The starting design is a nanobody modelled against alpha-ketoglutarate decarboxylase from Flavobacteriales.

Target: MKKFIFLFTLLTCSIIFSQESDTNFWENVQFGGSFGLGFGNNSTTIAIAPSAIYNFNPSFALGLGAGYQYAKRGDFKNNVFSSSLLSFYNPIPEVQISAEFEQLFVNRTLGNIKDNFSYPALYLGAAYRVGRNISIGFRYDVLFDENQSIYGSAISPVFRVFF

Starting nanobody: QVQLAETGGGLVQPGGARTLSCAASESNFRDYIMGWYRQAPGKPRELVAEILNGGVTGYGDSLKGRFTISRDNAANTVNLQMNNLAPEDTALYYCNAVLARPFPGPDYWGQGTQVTVSS

In silico complex, binder last:
């Protein structure tokens, strides 16, 4: 019943968006994503997260993203899929503050042993706009748990580009 | 869609001055980053000057002091004052508008106005 109500809510939201002025909506949408690399403590992480954002005003945007990530830590190999909610606030044009909620779905292997789990992350971040459509910065996972997270640290660099 | 119209181009003698003007057809003009770019034949387009939605200005290399950008948000115009013009300033000058947002864009461009510096 709860999942049926959720699906019905998503369907009605889709109908509402379809009935709005498509031209005005798409003019405020940008596509892009983030790219991440991590190194250290016998670990390597490569991540890509295609995303779409909706711009409300010169300073504020909200968005959705989906990610894929490969992380190796010691002998553990992680294939990770994720979905995310994004928010961006630029108090001045060059400085960007972000909040991101990400749900990670991890497929971990060690030799022949496999383990699947999921966990949430909530990032607060700051970045500097280094080009017209490019920002570079850092994000901190306020839900970071050393025993659960595939990352070696709560803080990580982030590279974003939107068009 | 923003429409941009440049005026003020033409023939100028070396050492002369010229003011370019760009009119924008947009009610939220104050939310745009406005700029002037130029392109000489066979060269890439280059930034001449930009003025942010908050009024902060920036200039291309070696152009500060000779060129001054300003905007009038009530008139929806941006101007480029060019002084002490030299033959190397000969180019097609474009007005540019970029909607200010967390990741600025899209860009809008005018048709350009030719400035030719020759004796």
């Amino acid at each position: 019943m709860k999942k049926f109500i959720f699906l019905f809510t998503l369907l009605t939201c889709s109908i509402i968006f379809s009935q709005e002025s498509d031209t005005n909506f798409w003019e405020n949408v940008q596509f892009g994503g983030s790219f991440g690399l991590g190194f250290g403590n016998n670990s390597t992480t490569i991540a890509i997260a295609p995303s779409a954002i909706y711009n409300f005003n010169p300073s504020f945007a909200l968005g959705l993203g989906a990610g894929y990530q490969y992380a190796k830590r010691g002998d553990f190999k992680n294939n990770v899929f994720s979905s995310s909610l994004l928010s961006f606030y630029n108090p001045i044009p060059e400085v960007q503050i972000s909040a991101e909620f990400e749900q990670l779905f991890v497929n971990r292997t060690l030799g022949n042993i496999k383990d699947n789990f999921s966990y949430p992350a909530l990032y607060l971040g700051a970045a500097y706009r280094v080009g017209r459509n490019i920002s570079i910065g850092f994000r901190y996972d306020v839900l970071f748990d050393e025993n659960q997270s595939i990352y070696g640290s709560a803080i990580s660099p982030v590279f974003r580009v939107f068009f | 869609q923003v429409q941009l119209a440049e005026t003020g181009g033409g023939l100028v003698q070396p050492g002369g001055a010229r003011t370019l003007s760009c009119a924008a057809s947009e009610s939220n003009f104050r939310d745009y980053i406005m700029g002037w770019y130029r392109q000489a034949p066979g060269k890439p387009r280059e930034l001449v000057a930009e003025i942010l939605n908050g009024g902060v200005t920036g200039y291309g290399d070696s152009l500060k002091g000779r060129f001054t950008i300003s905007r009038d948000n009530a008139a929806n115009t941006v101007n480029l004052q060019m002084n002490n013009l030299a033959p190397e300033d000969t180019a097609l000058y474009y007005c540019n508008a970029v909607l200010a947002r967390p990741f600025p864009g899209p860009d809008y461009w005018g048709q350009g106005t030719q400035v030719t510096v020759s004796s």

Residues are numbered sequentially along each chain, not by an antibody scheme. CDR3 makes most of the contacts: its R101, P102 and F103 lie across a target surface that includes Q30, N55, F88, Q96 and F162, while its D107 forms a salt bridge with target R132. All structures and outcomes here are computed, not measured in an assay.

## Mutant 1

Would P106->K be expected to raise or lower binding?

Result: Lower it, most likely. Binder P106 has no stable target contact, yet the lysine mutant cannot be placed reliably. Proline may help by stiffening CDR3.

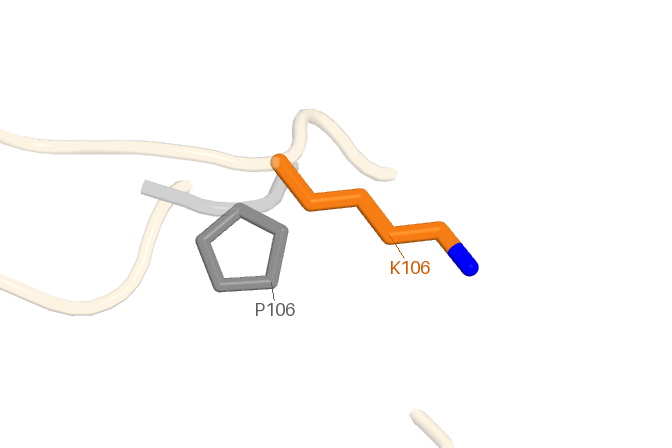
P106->K, with the old side chain gray and the new one orange; target residues, blue in these close-ups, are too distant to appear. These views use one predicted model apiece and draw its polar contacts as dashes; the discussion ignores those that don't recur across predictions.

## Mutant 2

Is F103->Y a predicted gain or loss?

Result: Seemingly a gain, and it becomes the running best. The ring still rests against target F88 and F162, though it leaves I53 and R160. Tyrosine adds hydrogen bonds to target Q96 and S135, suggesting that a hydroxyl suits this partly aromatic, partly polar site.

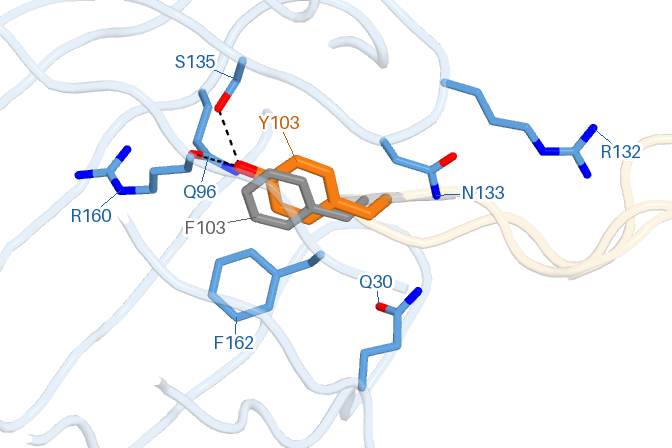
F103->Y beside target Q96, S135 and F162.

## Mutant 3

Do A100->Y and G105->S weaken or strengthen the modelled grip?

Result: They weaken it greatly, leaving no reliable pose. Binder A100 sits against target P58, and the G105 backbone hydrogen-bonds to target R132. Added bulk or lost glycine flexibility could be responsible.

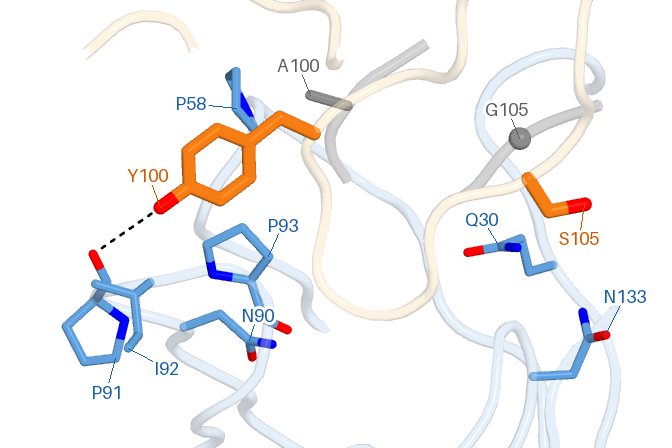
A100->Y and G105->S near target P58, P93 and N133.

## Mutant 4

Could P104->A boost predicted binding?

Result: No, it likely reduces binding. Proline nestles against target R129 and R132, whereas the alanine mutant finds no convincing position. Alanine offers less surface and less backbone restraint.

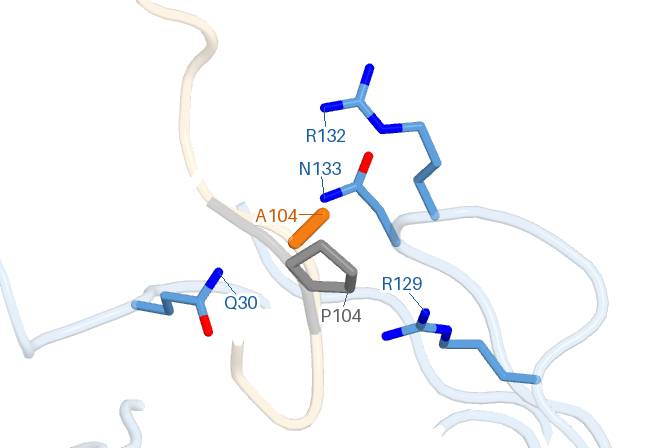
P104->A beside target R129 and R132.

## Mutant 5

Should P102->R with G105->R raise or lower computed binding?

Result: Lower it sharply, with no dependable pose. Binder P102 lies against target S59, F60 and N90. Long, positive side chains may fit poorly in a loop so close to target R129 and R132.

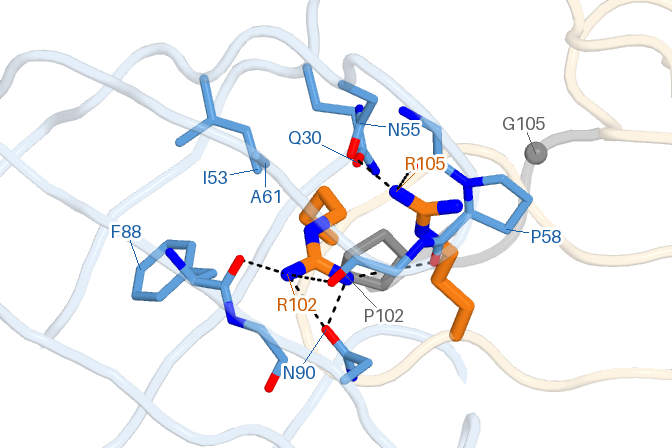
P102->R and G105->R near target S59, F88 and N90.

## Mutant 6

Are Y103->T and P106->D a gain or a loss in the model?

Result: Seemingly a large loss, and the placement becomes uncertain. Threonine keeps a hydroxyl but lacks the ring that reaches target F88 and F162. Binder P106 only grazes target R132, but mutant 1 suggests that replacing it also costs something.

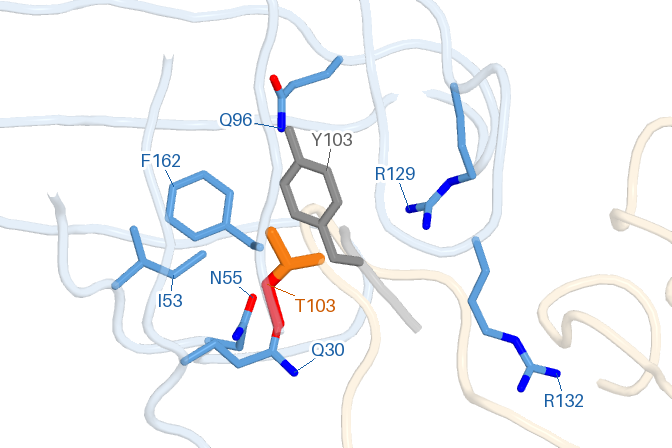
Y103->T near target Q30, Q96 and F162.

## Mutant 7

Do P102->V and Y103->F loosen or tighten the predicted grip?

Result: They loosen it greatly, and no trustworthy pose emerges. The reversion removes the hydroxyl suited to target Q96 and S135. The starting design docks with F103, however, so the lost pose points to valine at binder position 102.

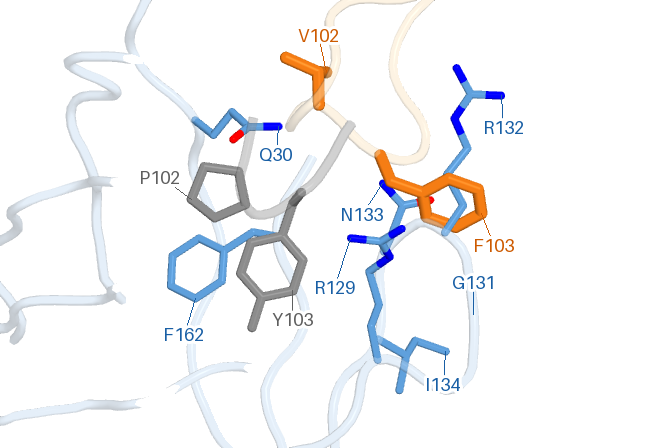
Y103->F and P102->V, laid onto the earlier pose, near target Q30, N133 and F162.

## Mutant 8

Could P104->F improve modelled binding?

Result: No, it likely reduces binding. Proline's contacts with target R129 and R132 give way to an uncertain pose. Both a smaller and a larger replacement fare worse, suggesting that proline's shape matters.

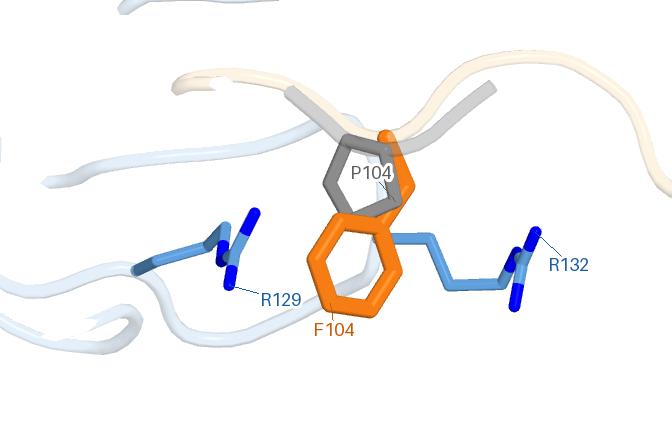
P104->F beside target R129 and R132.

## Mutant 9

Would P102->G with G105->R be expected to raise or lower binding?

Result: Lower it considerably, again without a reliable pose. Glycine removes the ring that meets target S59, F60 and N90. G105->R also appears in mutant 5, so either mutation could be responsible.

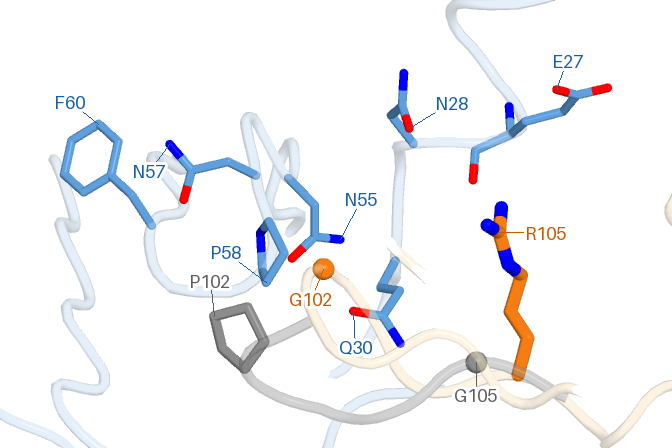
P102->G and G105->R, laid onto the earlier pose, near target N55, P58 and F60.

## Mutant 10

Are T57->L and V98->A a predicted gain or loss?

Result: Seemingly a gain, and both enter the running best. Each new residue only brushes target R132, so their own contacts explain little. Elsewhere, binder E50 gains a salt bridge to R132, and binder L52 and G54 reach target E94, suggesting a shift that engages CDR2.

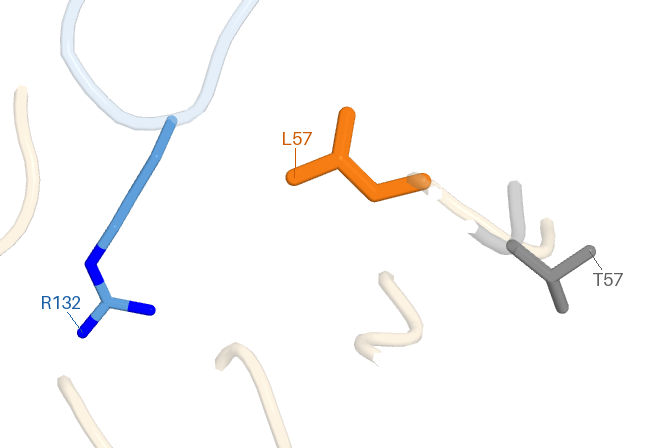
T57->L near target R132, with the old binder laid onto the new pose.

## Mutant 11

Does P104->I weaken or strengthen the computed grip?

Result: It weakens it greatly. Isoleucine touches target R129 and R132 and forms a backbone hydrogen bond with R132, but proline's contacts with Q30 and N133 disappear. Binder P102 also leaves target F88, suggesting that the loop is reshaped.

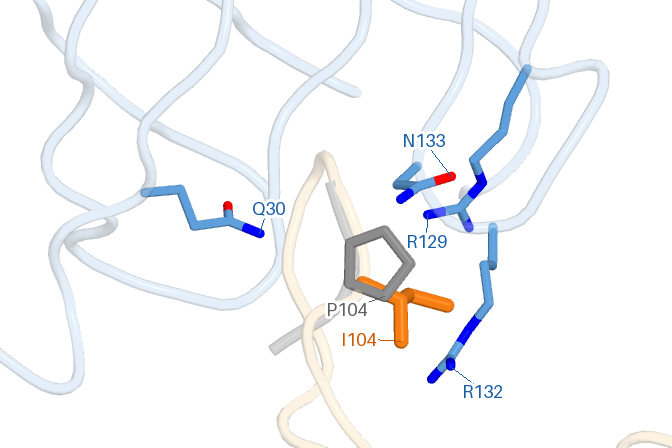
P104->I among target Q30, R129, R132 and N133.

## Mutant 12

Could L52->V and G55->R boost predicted binding?

Result: Yes, substantially, and this becomes the running best. Binder G55 hardly reaches target E94, whereas arginine lies against target Y128 and hydrogen-bonds to it and to the R129 backbone. Position 52 trades target E94 for P93, and binder N53 gains a hydrogen bond to E94. Arginine's reach and hydrogen-bond donors plausibly help, though neither mutation is tested alone.

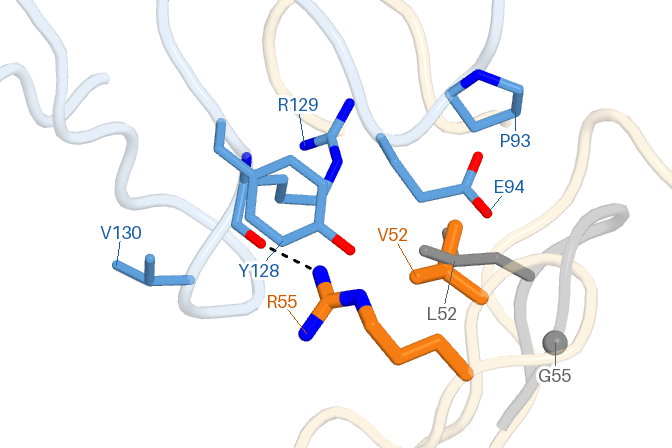
G55->R and L52->V near target P93, E94, Y128 and R129.

## Mutant 13

Should L57->Y raise or lower modelled binding?

Result: Lower it sharply. Leucine now rests against target R129 and G131; tyrosine instead hydrogen-bonds to E94. Binder N53 loses its own bond to E94 and binder I33 leaves R129, so the new contact seems to disrupt a better arrangement.

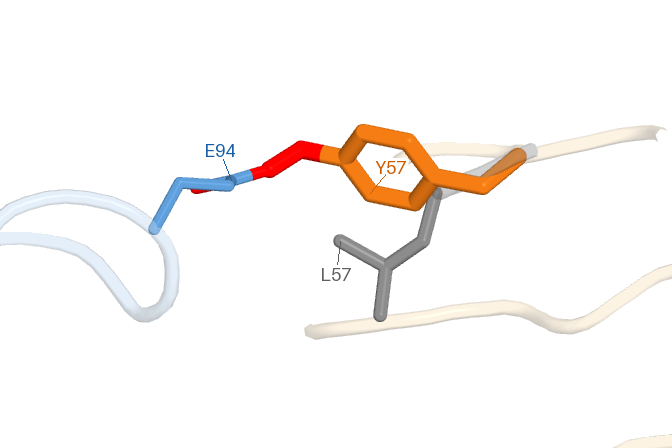
L57->Y near target E94, with the old binder laid onto the new pose.

## Mutant 14

Are N53->K and L57->Q a computed gain or loss?

Result: Seemingly a large loss. Lysine might complement target E94, but it gives up asparagine's hydrogen bond there and only skims target P58. Glutamine bonds to E94 instead of covering R129 and G131, and binder R55 loses its hydrogen bond to target Y128.

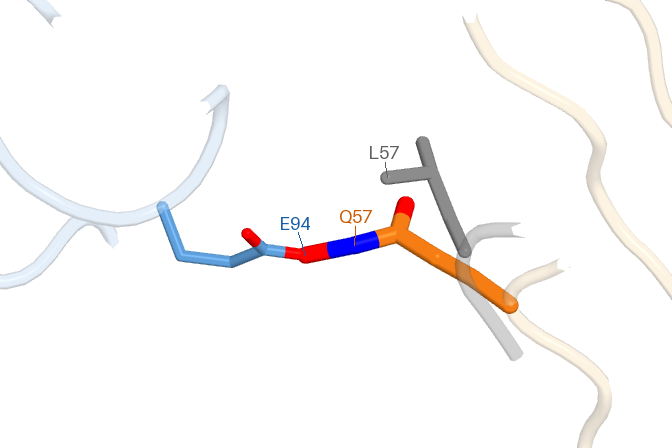
L57->Q near target E94, with the old binder laid onto the new pose.

## Mutant 15

Do L57->N and P102->T loosen or tighten the predicted grip?

Result: They loosen it greatly, leaving no credible pose. Polar side chains replace the leucine against target R129 and G131 and the proline against S59, F88 and N90. Either change could be costly.

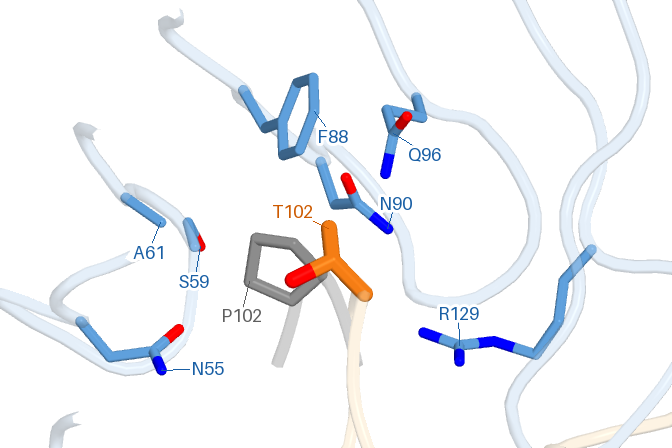
P102->T, laid onto the earlier pose, near target S59, F88 and N90.

## Mutant 16

Could R101->Y and P104->Y improve modelled binding?

Result: No, they likely reduce it greatly. Binder Y101 adds contact with target N57 and P58 but lacks arginine's hydrogen bond to N28. Binder Y104 keeps proline's partners and adds target F163. Backbone hydrogen bonds from binder A100 to target R129 and binder Y103 to target Q30 vanish, perhaps because the extra bulk displaces the loop.

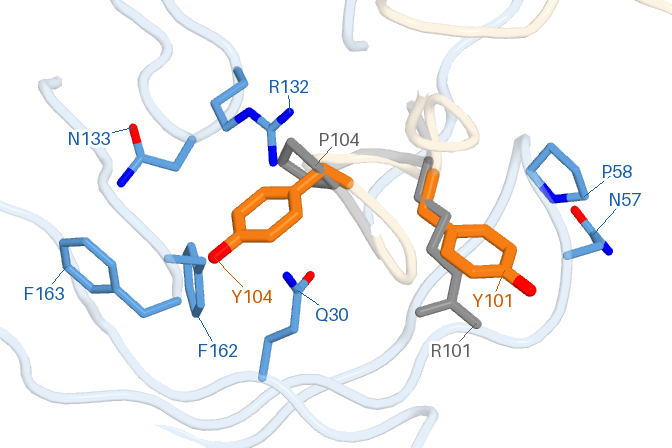
R101->Y and P104->Y near target N57, P58, R132 and F163.

## Mutant 17

Would I33->W with R101->Y be expected to raise or lower binding?

Result: Lower it considerably. Tryptophan keeps isoleucine's contact with target R129 and adds P93. Tyrosine retains the hydrogen bond to target N28 but loses the backbone bond to R129. Binder E50 loses its salt bridge to R132 and binder N53 its hydrogen bond to E94; a new salt bridge from binder R55 to E94 apparently cannot compensate.

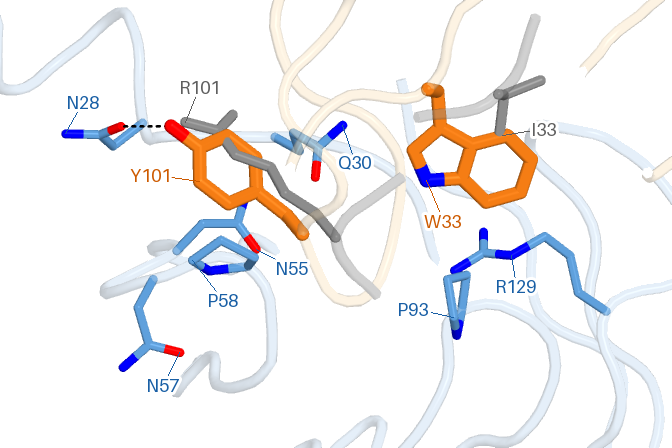
R101->Y and I33->W near target N28, N55, P93 and R129.

## What this target wants

The overall best is mutant 12, carrying L52->V, G55->R, T57->L, V98->A and F103->Y. Its interface is modelled with confidence, and its predicted binding is far better than that of the start.

Final nanobody: QVQLAETGGGLVQPGGARTLSCAASESNFRDYIMGWYRQAPGKPRELVAEIVNGRVLGYGDSLKGRFTISRDNAANTVNLQMNNLAPEDTALYYCNAALARPYPGPDYWGQGTQVTVSS

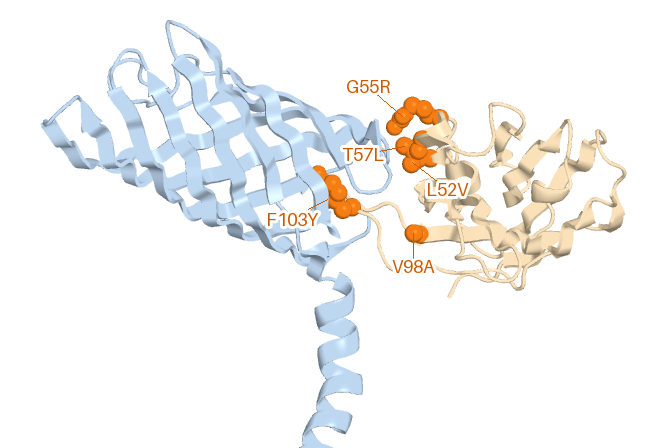
The final complex, with the target pale blue, the binder pale orange and the side chains that differ from the start as orange spheres.

In CDR3, the predictions favor tyrosine at 103, with its ring against target F88 and F162 and hydrogen bonds to Q96 and S135. They favor prolines at 102, 104 and 106, probably to hold the loop's shape. Binder A100, R101 and G105 also appear worth keeping, though they are changed only in pairs of mutations.

In CDR2, the predictions favor V52 against target P93, N53 bonding to E94, a long R55 reaching Y128, and a nonpolar L57 against R129 and G131. Acidic side chains at binder positions 50 and 107 pair with target R132.

The predictions argue against replacing those prolines, putting tyrosine or an amide at binder position 57, and adding bulky rings at 33, 100 or 101, though the evidence for the amides and those rings comes from paired mutations.